# A nanobody against a TusA family sulfurtransferase

A glutamine sat in a helical stretch of the target, its polar side chain set among proline, methionine and leucine neighbours. The target was a sulfurtransferase of the TusA family from Phyllobacteriaceae, and the binder was a nanobody. Every structure and outcome here came from computation, and none was measured in the laboratory.

Target sequence: MKTLDLKGLKCPLPVLRLRRYLRDHAKIGEQIEVMTTDPMAQLDIPHFCNEFNQKLISSSVDKDGHVFIVEKLTDTTKDE

Starting nanobody: EVQLVESGGGLVQAGGSLRLSCVASGITIEDDLLAWYRQPPGNERDWVATIHKDKTVYADSVKGRFTVSRDNAKNTLYLQMNSLEPEDTATYYCWDSFNGIWGQGTLVTVSS

Structure prediction before any mutation:
């Protein structure tokens, strides 16, 4: 499982980095671990998954921030 | 001192409704990032919903059935739970992201 270490990045960077990875590298069905420290990611990552039809498998509190598991369900370039 | 205290849990039949409260003290919740989590018996703590200002987001399993809201005058976060299912049985916790603080939890049991 790929880990995106986005600790230290602030809104909107964690979502933009996740979107770029999903667009450029991830295969449909791939699960990605996303590590964040910006409190706003706790709103932004789930909201991104909902808006772009990706699956949020889990959202959990970690000692230094927040960790998400995201599954790619669709290509992120579908803005129709 | 910052504290979060959940209340309103109890036993309810499937299809029923329940409203949970999370009263905050030592902080003002108006601009805080707050969330509800739940821990089913014998399982990990699962995310339920997040609220910040006027924005809300929900886990797929509760979308359309649960509503998070807040009352700034009472410094209280709410979770309205409708159409409850046995799978909603868990201890429910409120989480304050800016302060890194959990409440003590309130137990919800949904019977068939």
């Amino acid at each position: 499982m790929k880990t995106l270490d986005l600790k230290g990045l602030k809104c909107p960077l964690p979502v933009l980095r996740l979107r770029r990875y999903l667009r450029d590298h991830a295969k449909i069905g791939e699960q990605i671990e996303v590590m964040t420290t910006d409190p706003m990611a706790q709103l932004d990552i789930p909201h991104f998954c909902n808006e772009f039809n990706q699956k949020l498998i889990s959202s959990s509190v970690d000692k230094d921030g927040h960790v998400f598991i995201v599954e790619k369900l669709t290509d992120t370039t579908k803005d129709e | 001192e910052v504290q979060l205290v959940e209340s309103g849990g109890g036993l309810v039949q499937a299809g029923g409704s329940l409203r949970l409260s999370c009263v905050a003290s030592g902080i003002t919740i108006e601009d805080d990032l707050l969330a509800w989590y739940r821990q089913p018996p014998g399982n990990e703590r699962d995310w339920v919903a997040t609220i910040h200002k006027d924005k809300t987001v929900y886990a797929d399993s509760v979308k359309g059935r649960f509503t998070v809201s807040r009352d700034n005058a009472k410094n209280t976060l709410y979770l309205q739970m409708n159409s409850l299912e046995p799978e909603d049985t868990a201890t429910y916790y409120c989480w304050d992201s800016f302060n890194g603080i959990w409440g003590q939890g309130t137990l919800v049991t949904v019977s068939s």

Residues were numbered sequentially along each chain, without an antibody numbering scheme. The glutamine was target Q42, and it initially formed hydrogen bonds with the nanobody's W95 and S97. Nearby lay the target's helical P39, M40, L43 and P46, and its strand residues L56, S59, V61 and H66. Each variant carried swaps in the nanobody and was compared with the best design so far.

## 1. H52→Y/S97→P

H52→Y/S97→P ranked far lower than the start. Originally, H52 in CDR2 had rested on target M40, and S97 in CDR3 had hydrogen-bonded to target Q42. Proline lacks serine's hydroxyl and restricts the backbone, but no reliable pose emerged to show which swap mattered.

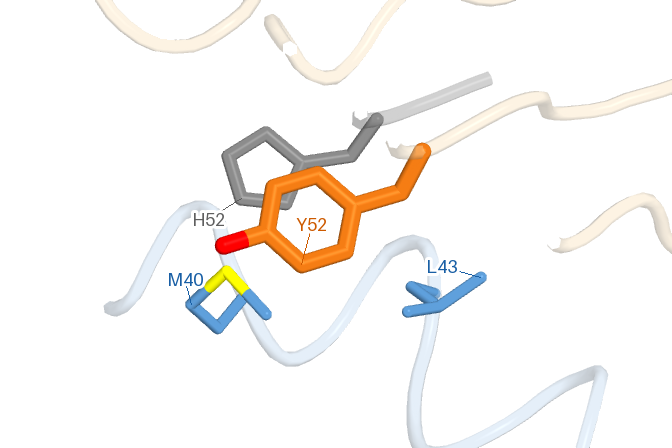
H52→Y near target M40 and L43, with the old side chain gray, the new one orange and target residues blue. Only one of the repeated predictions is pictured each time, with dashes for its possible hydrogen bonds; the text follows the consensus of the predictions, so the two can differ.

## 2. S97→L/F98→Y

S97→L/F98→Y made a much poorer predicted binder. Leucine could not reproduce serine's hydrogen bond to target Q42, while tyrosine added a hydroxyl to the CDR3 ring that had touched target P39. The complex could not be modelled with confidence.

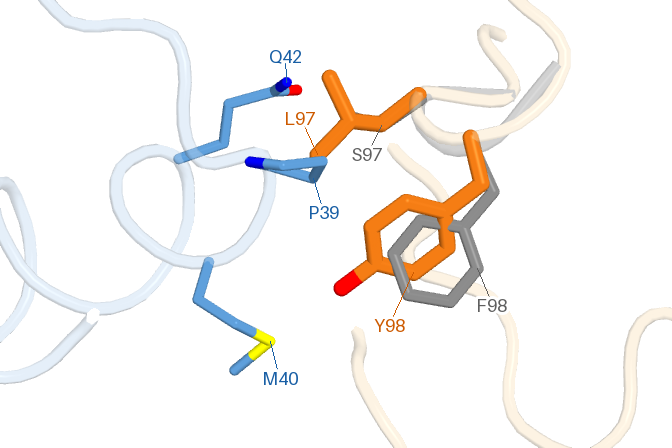
S97→L/F98→Y laid onto the earlier pose, with target P39, M40 and Q42.

## 3. L33→I/T50→A

L33→I/T50→A was expected to hurt greatly, modest though the swaps looked. L33 in CDR1 had lain against target M40 and Q42, and T50 in CDR2 against target L43. Shifting one branch and shortening the other side chain may have loosened that fit, although the pose was too uncertain to tell.

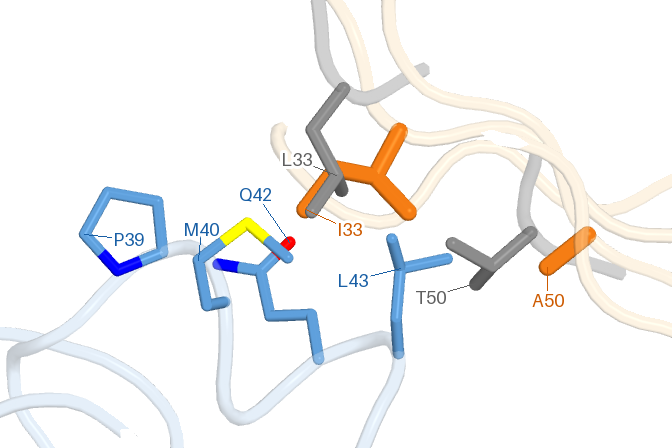
L33→I/T50→A beside target P39, M40, Q42 and L43.

## 4. T50→Y/H52→N

With T50→Y/H52→N, the design ranked far lower. A large ring replaced the threonine beside target L43, and a small amide replaced the ring beside target M40. No dependable placement was found for this reshaped CDR2.

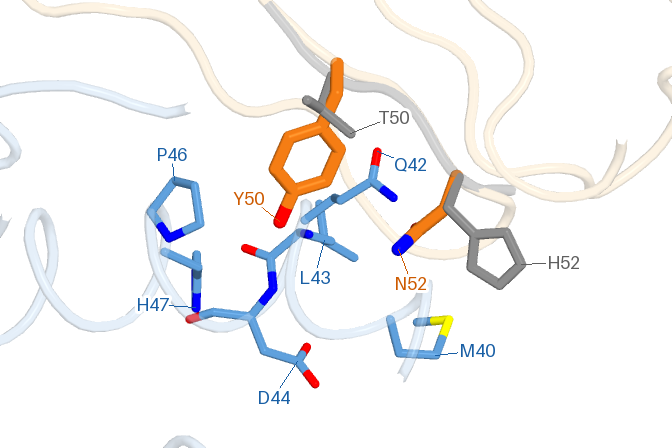
T50→Y/H52→N superimposed on the earlier pose, near target M40, Q42, L43 and P46.

## 5. L33→M/W95→L

L33→M/W95→L was a far poorer predicted binder. W95 in CDR3 had done double duty, hydrogen-bonding to target Q42 and covering target V61. Leucine offered neither its ring nor its NH. The binder's position was unresolved, as was methionine's effect near target M40.

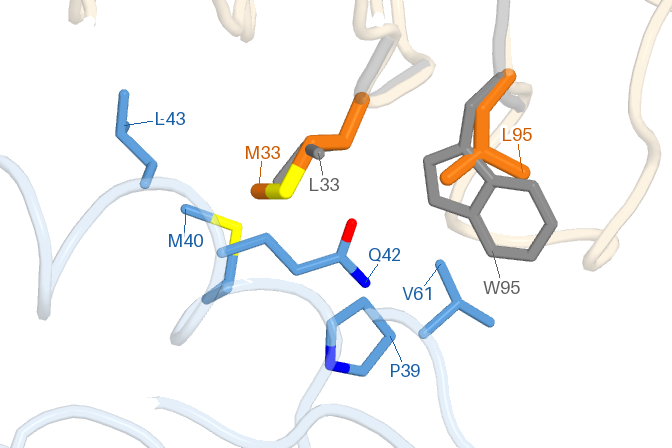
L33→M/W95→L laid onto the earlier pose, near target M40, Q42 and V61.

## 6. S97→L/F98→M

S97→L/F98→M ranked far below the start. The hydroxyl facing target Q42 was removed again, and a flexible chain replaced the ring on target P39. Methionine did not rescue the leucine variant, which still lacked a trustworthy pose.

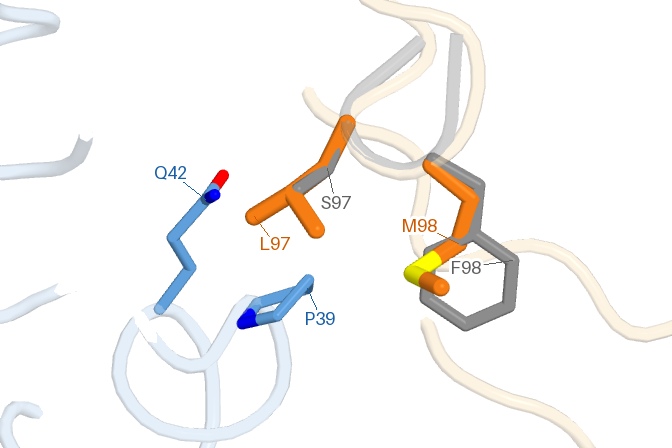
S97→L/F98→M superimposed on the earlier pose, with target P39 and Q42.

## 7. H52→K/S97→L

H52→K/S97→L was expected to hurt badly. Lysine brought a charge to the position beside nonpolar target M40, and the model settled on no clear arrangement. S97→L had now accompanied different partners with the same result, casting suspicion on it without isolating it.

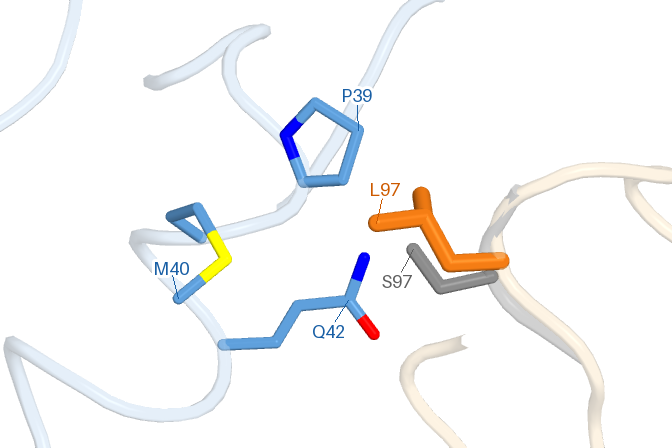
S97→L laid onto the earlier pose, with target P39, M40 and Q42.

## 8. K55→R/G100→R

K55→R/G100→R made a far better predicted binder, and both swaps were carried forward. In CDR2, R55 kept lysine's contact with target L43 and added a salt bridge to target D44.

In CDR3, G100 had made no lasting contact. Arginine reached a target loop, hydrogen-bonding to the backbone of its D62, K63 and G65 and leaning on its D64. A long side chain tipped with hydrogen-bond donors suits exposed backbone carbonyls, though either swap could have contributed to the gain.

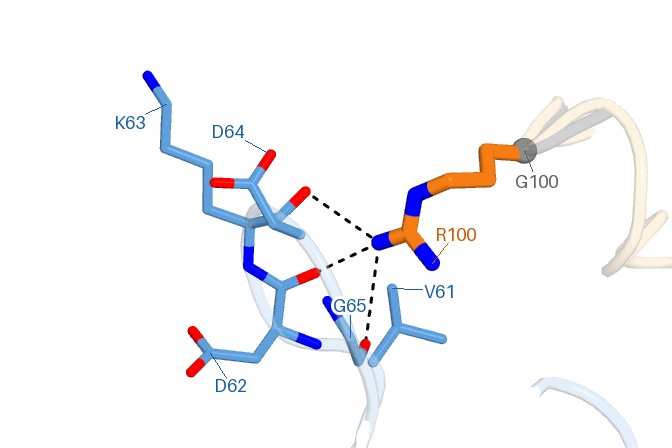
G100→R beside target residues V61 through G65.

## 9. W95→Y/F98→V

W95→Y/F98→V ranked lower than the best design so far. V98 still touched target P39. Y95 lay against target Q42, V61 and H66, but its hydrogen bond went to H66 instead of Q42, while the binder's framework Y37 switched the opposite way. Binder R100 lost its bonds to target D62 and G65, suggesting that the rearrangement cost some grip on the loop.

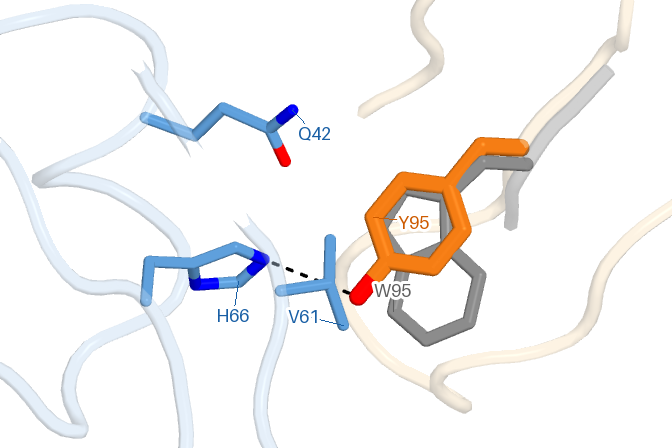
W95→Y among target Q42, V61 and H66.

## 10. D32→A/R55→L

D32→A/R55→L was expected to help, and this variant became the best design so far. Position 32 in CDR1 had no steady target contact before or after. L55 gave up the salt bridge to target D44 but nestled against target L43 and H47, so that charge pair appeared dispensable.

Binder F98 also gained target M40, and R100 fitted against target G65, while binder V57 left target L43. Better nonpolar packing was a plausible explanation, but an indirect benefit from A32 remained possible.

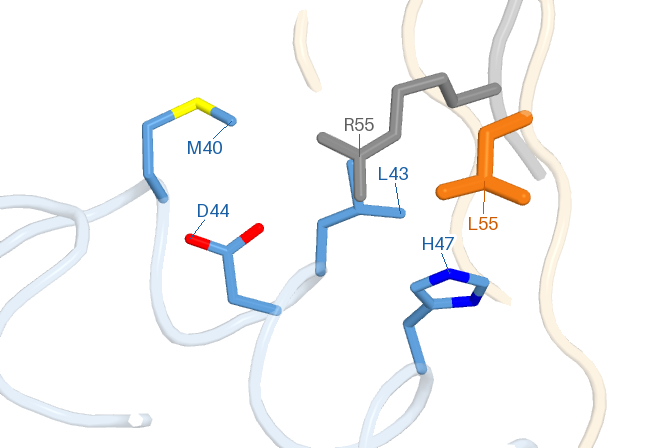
R55→L near target M40, L43, D44 and H47.

## 11. L55→F/R100→N

L55→F/R100→N ranked far lower. Phenylalanine preserved the contacts with target L43 and H47, whereas the shorter asparagine only grazed the target loop. Binder W95 also lost its bond to target Q42. Arginine's missing reach seemed the likelier cause.

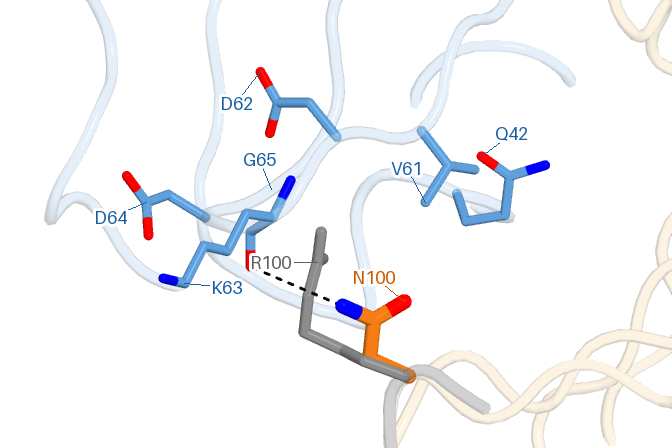
R100→N with target Q42 and residues V61 through G65.

## 12. T50→L/S97→M

T50→L/S97→M gave a much poorer predicted binder. L50 touched target P46 as well as L43, but M97 merely lay against target Q42 where serine had hydrogen-bonded, and binder H52 lost target M40. Extra nonpolar bulk apparently did not compensate.

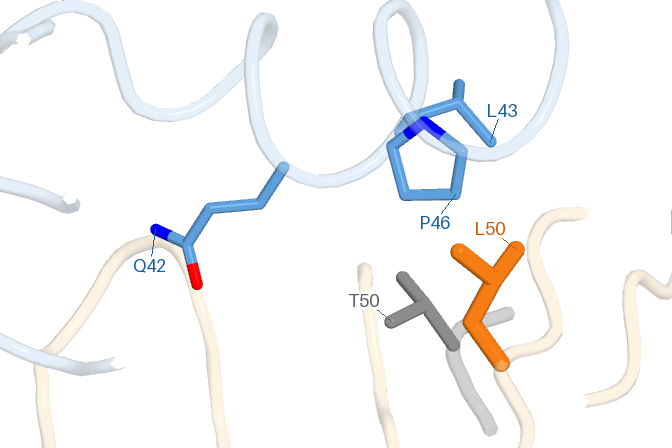
T50→L beside target Q42, L43 and P46.

## 13. L33→N/T50→Y

L33→N/T50→Y was expected to hurt considerably. N33 traded packing against target P39 and M40 for a hydrogen bond to the P39 backbone. Y50 left target L43 for Q42 and P46 and bonded to target S59, while binder S97 lost its bond to Q42. The new polar contacts seemed a poor exchange for the original fit.

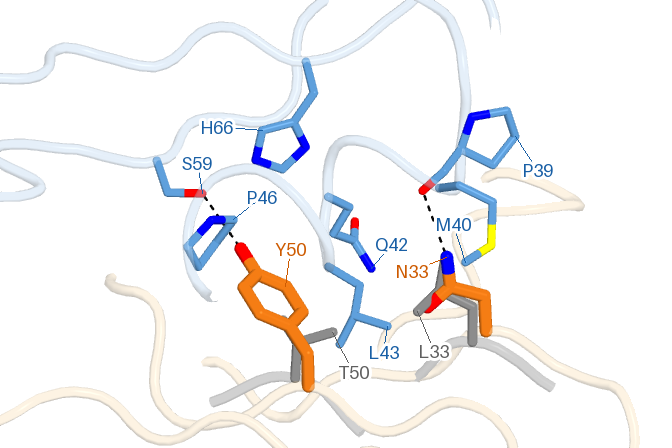
L33→N/T50→Y among target P39, M40, Q42, L43, P46 and S59.

## 14. L55→N/F98→D

L55→N/F98→D ranked lower. N55 kept target L43 but lost H47, and D98 only brushed target P39, where phenylalanine had covered both P39 and M40. Binder H52 also lost target L43. Smaller, polar side chains probably covered this largely nonpolar surface less well.

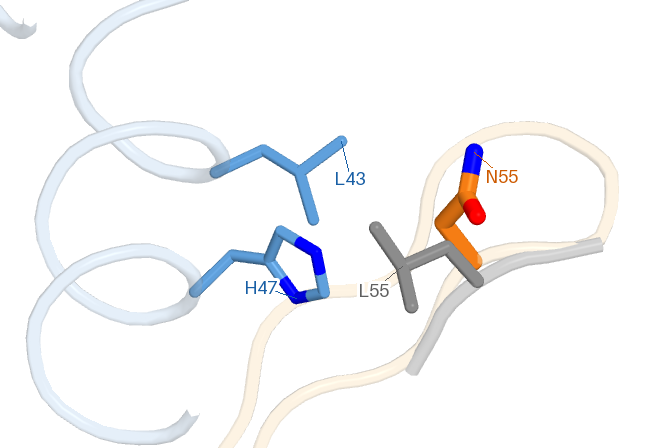
L55→N beside target L43 and H47.

## 15. L33→Y/T50→Y

L33→Y/T50→Y produced a far poorer predicted binder. Y33 lay on target M40 and L43, leaving P39, and Y50 hydrogen-bonded to target S59 and H66. Yet binder H52 lost target M40, binder L55 lost target L43, and the binder's framework K63 lost its bond to target N50. The larger rings may have displaced their neighbours.

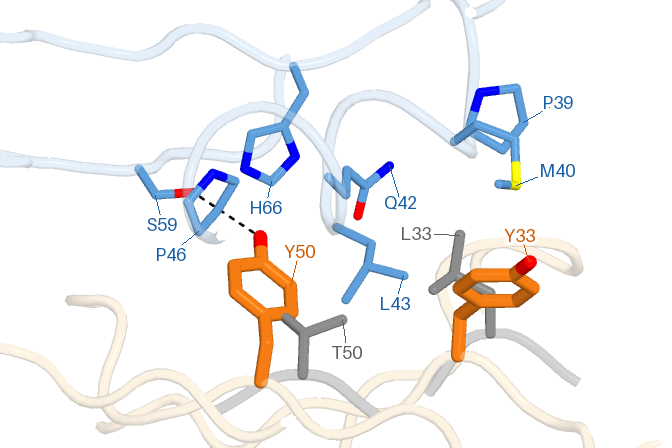
L33→Y/T50→Y among target P39, M40, L43, S59 and H66.

## 16. L55→D/R100→L

With L55→D/R100→L, the design ranked much lower. D55 retained target L43 and H47 and even hydrogen-bonded to H47. L100, with no side-chain donors, made no steady target contact, and binder F98 slipped off target M40. Losing the loop was again a likely cost.

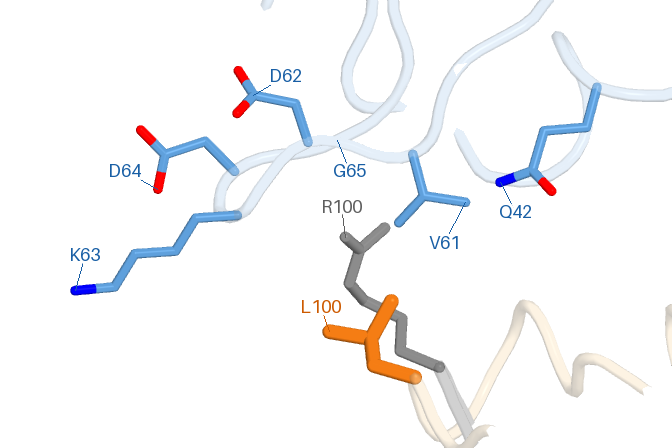
R100→L with target Q42 and residues V61 through G65.

## 17. F98→Y/R100→Y

F98→Y/R100→Y was expected to hurt. Y98 held target P39 but lost M40, while Y100 only skimmed target T37 and G65. Tyrosine's size and hydroxyl apparently could not substitute for arginine's bonds to the loop backbone.

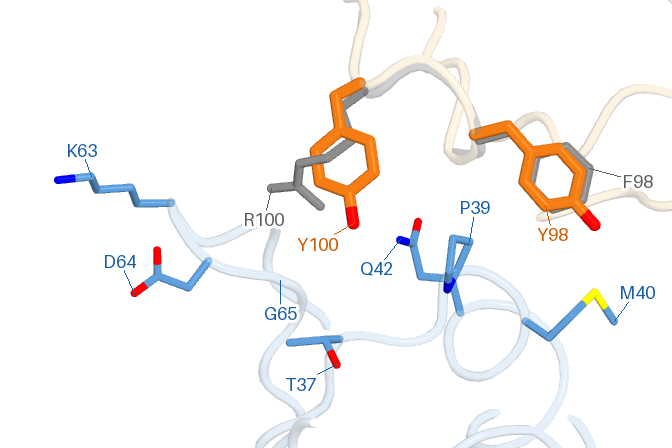
F98→Y/R100→Y near target T37, P39, M40 and G65.

## 18. H52→E/R100→Y

H52→E/R100→Y ranked far lower. Glutamate put a negative charge where histidine had met target M40 and L43, and the arginine that held the target loop was gone too. With no credible pose, the damage could not be traced to particular contacts.

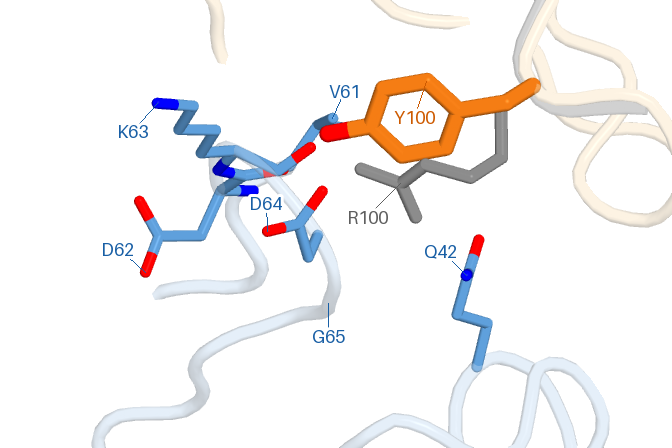
R100→Y laid onto the earlier pose, near target Q42 and residues V61 through G65.

## 19. W95→I/S97→A

W95→I/S97→A was a much poorer predicted binder. Neither new side chain could hydrogen-bond to target Q42. I95 made no lasting target contact, giving up V61 as well, and A97 scarcely reached target P39 and Q42. Binder R100 also lost target G65, and a new bond from binder T50 to the Q42 backbone seemed insufficient compensation.

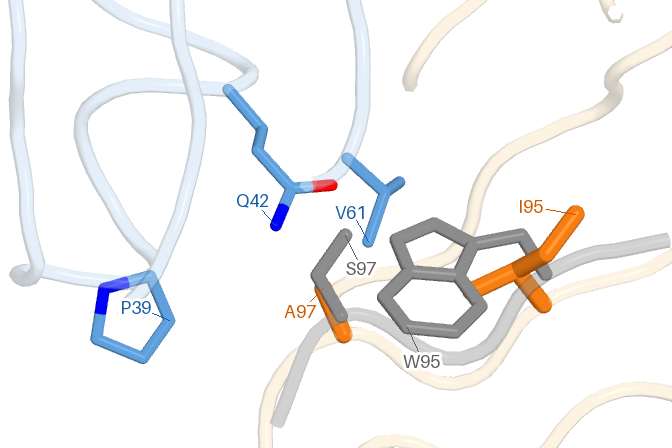
W95→I/S97→A beside target P39, Q42 and V61.

## What the predictions favored

The best design overall was variant 10, carrying D32→A/K55→L/G100→R relative to the start. It ranked far higher than the starting nanobody, with a confidently predicted interface.

Final nanobody: EVQLVESGGGLVQAGGSLRLSCVASGITIEDALLAWYRQPPGNERDWVATIHKDLTVYADSVKGRFTVSRDNAKNTLYLQMNSLEPEDTATYYCWDSFNRIWGQGTLVTVSS

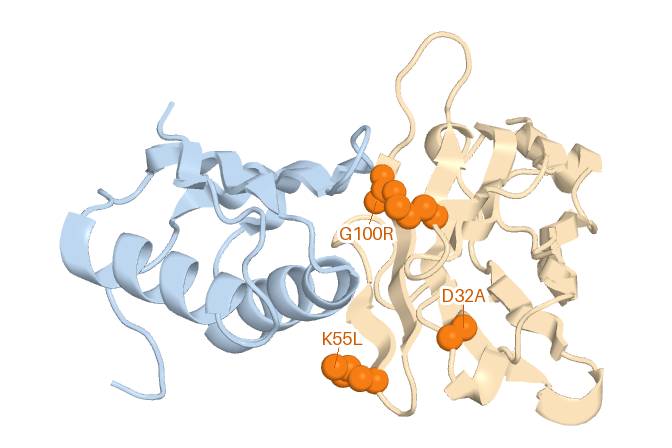
The final complex, with the target pale blue, the binder pale orange and side chains that differ from the start as orange spheres.

Because swaps always came in pairs, the preferences at individual positions remained inferences. The predictions favored a long, donor-rich arginine at binder position 100 for the backbone of the target's D62–G65 loop. At target Q42, they favored hydrogen bonds from the binder's small S97 and its W95, whose ring also covered target V61.

Over the helical patch of target P39, M40, L43 and H47, they favored close packing: leucines at binder positions 33 and 55, a compact threonine at 50, and the rings of H52 and F98. The unchanged framework completed the interface, with binder W47 on target P46, L56 and S59, W102 on target V61, and Y37 and K63 hydrogen-bonded to target H66 and N50, respectively.

The changes to avoid, by these predictions, were replacing R100, removing the hydrogen bonds to target Q42, enlarging position 50, and putting charge at 52 or 98. New contacts generally did not pay when established ones were lost along the way.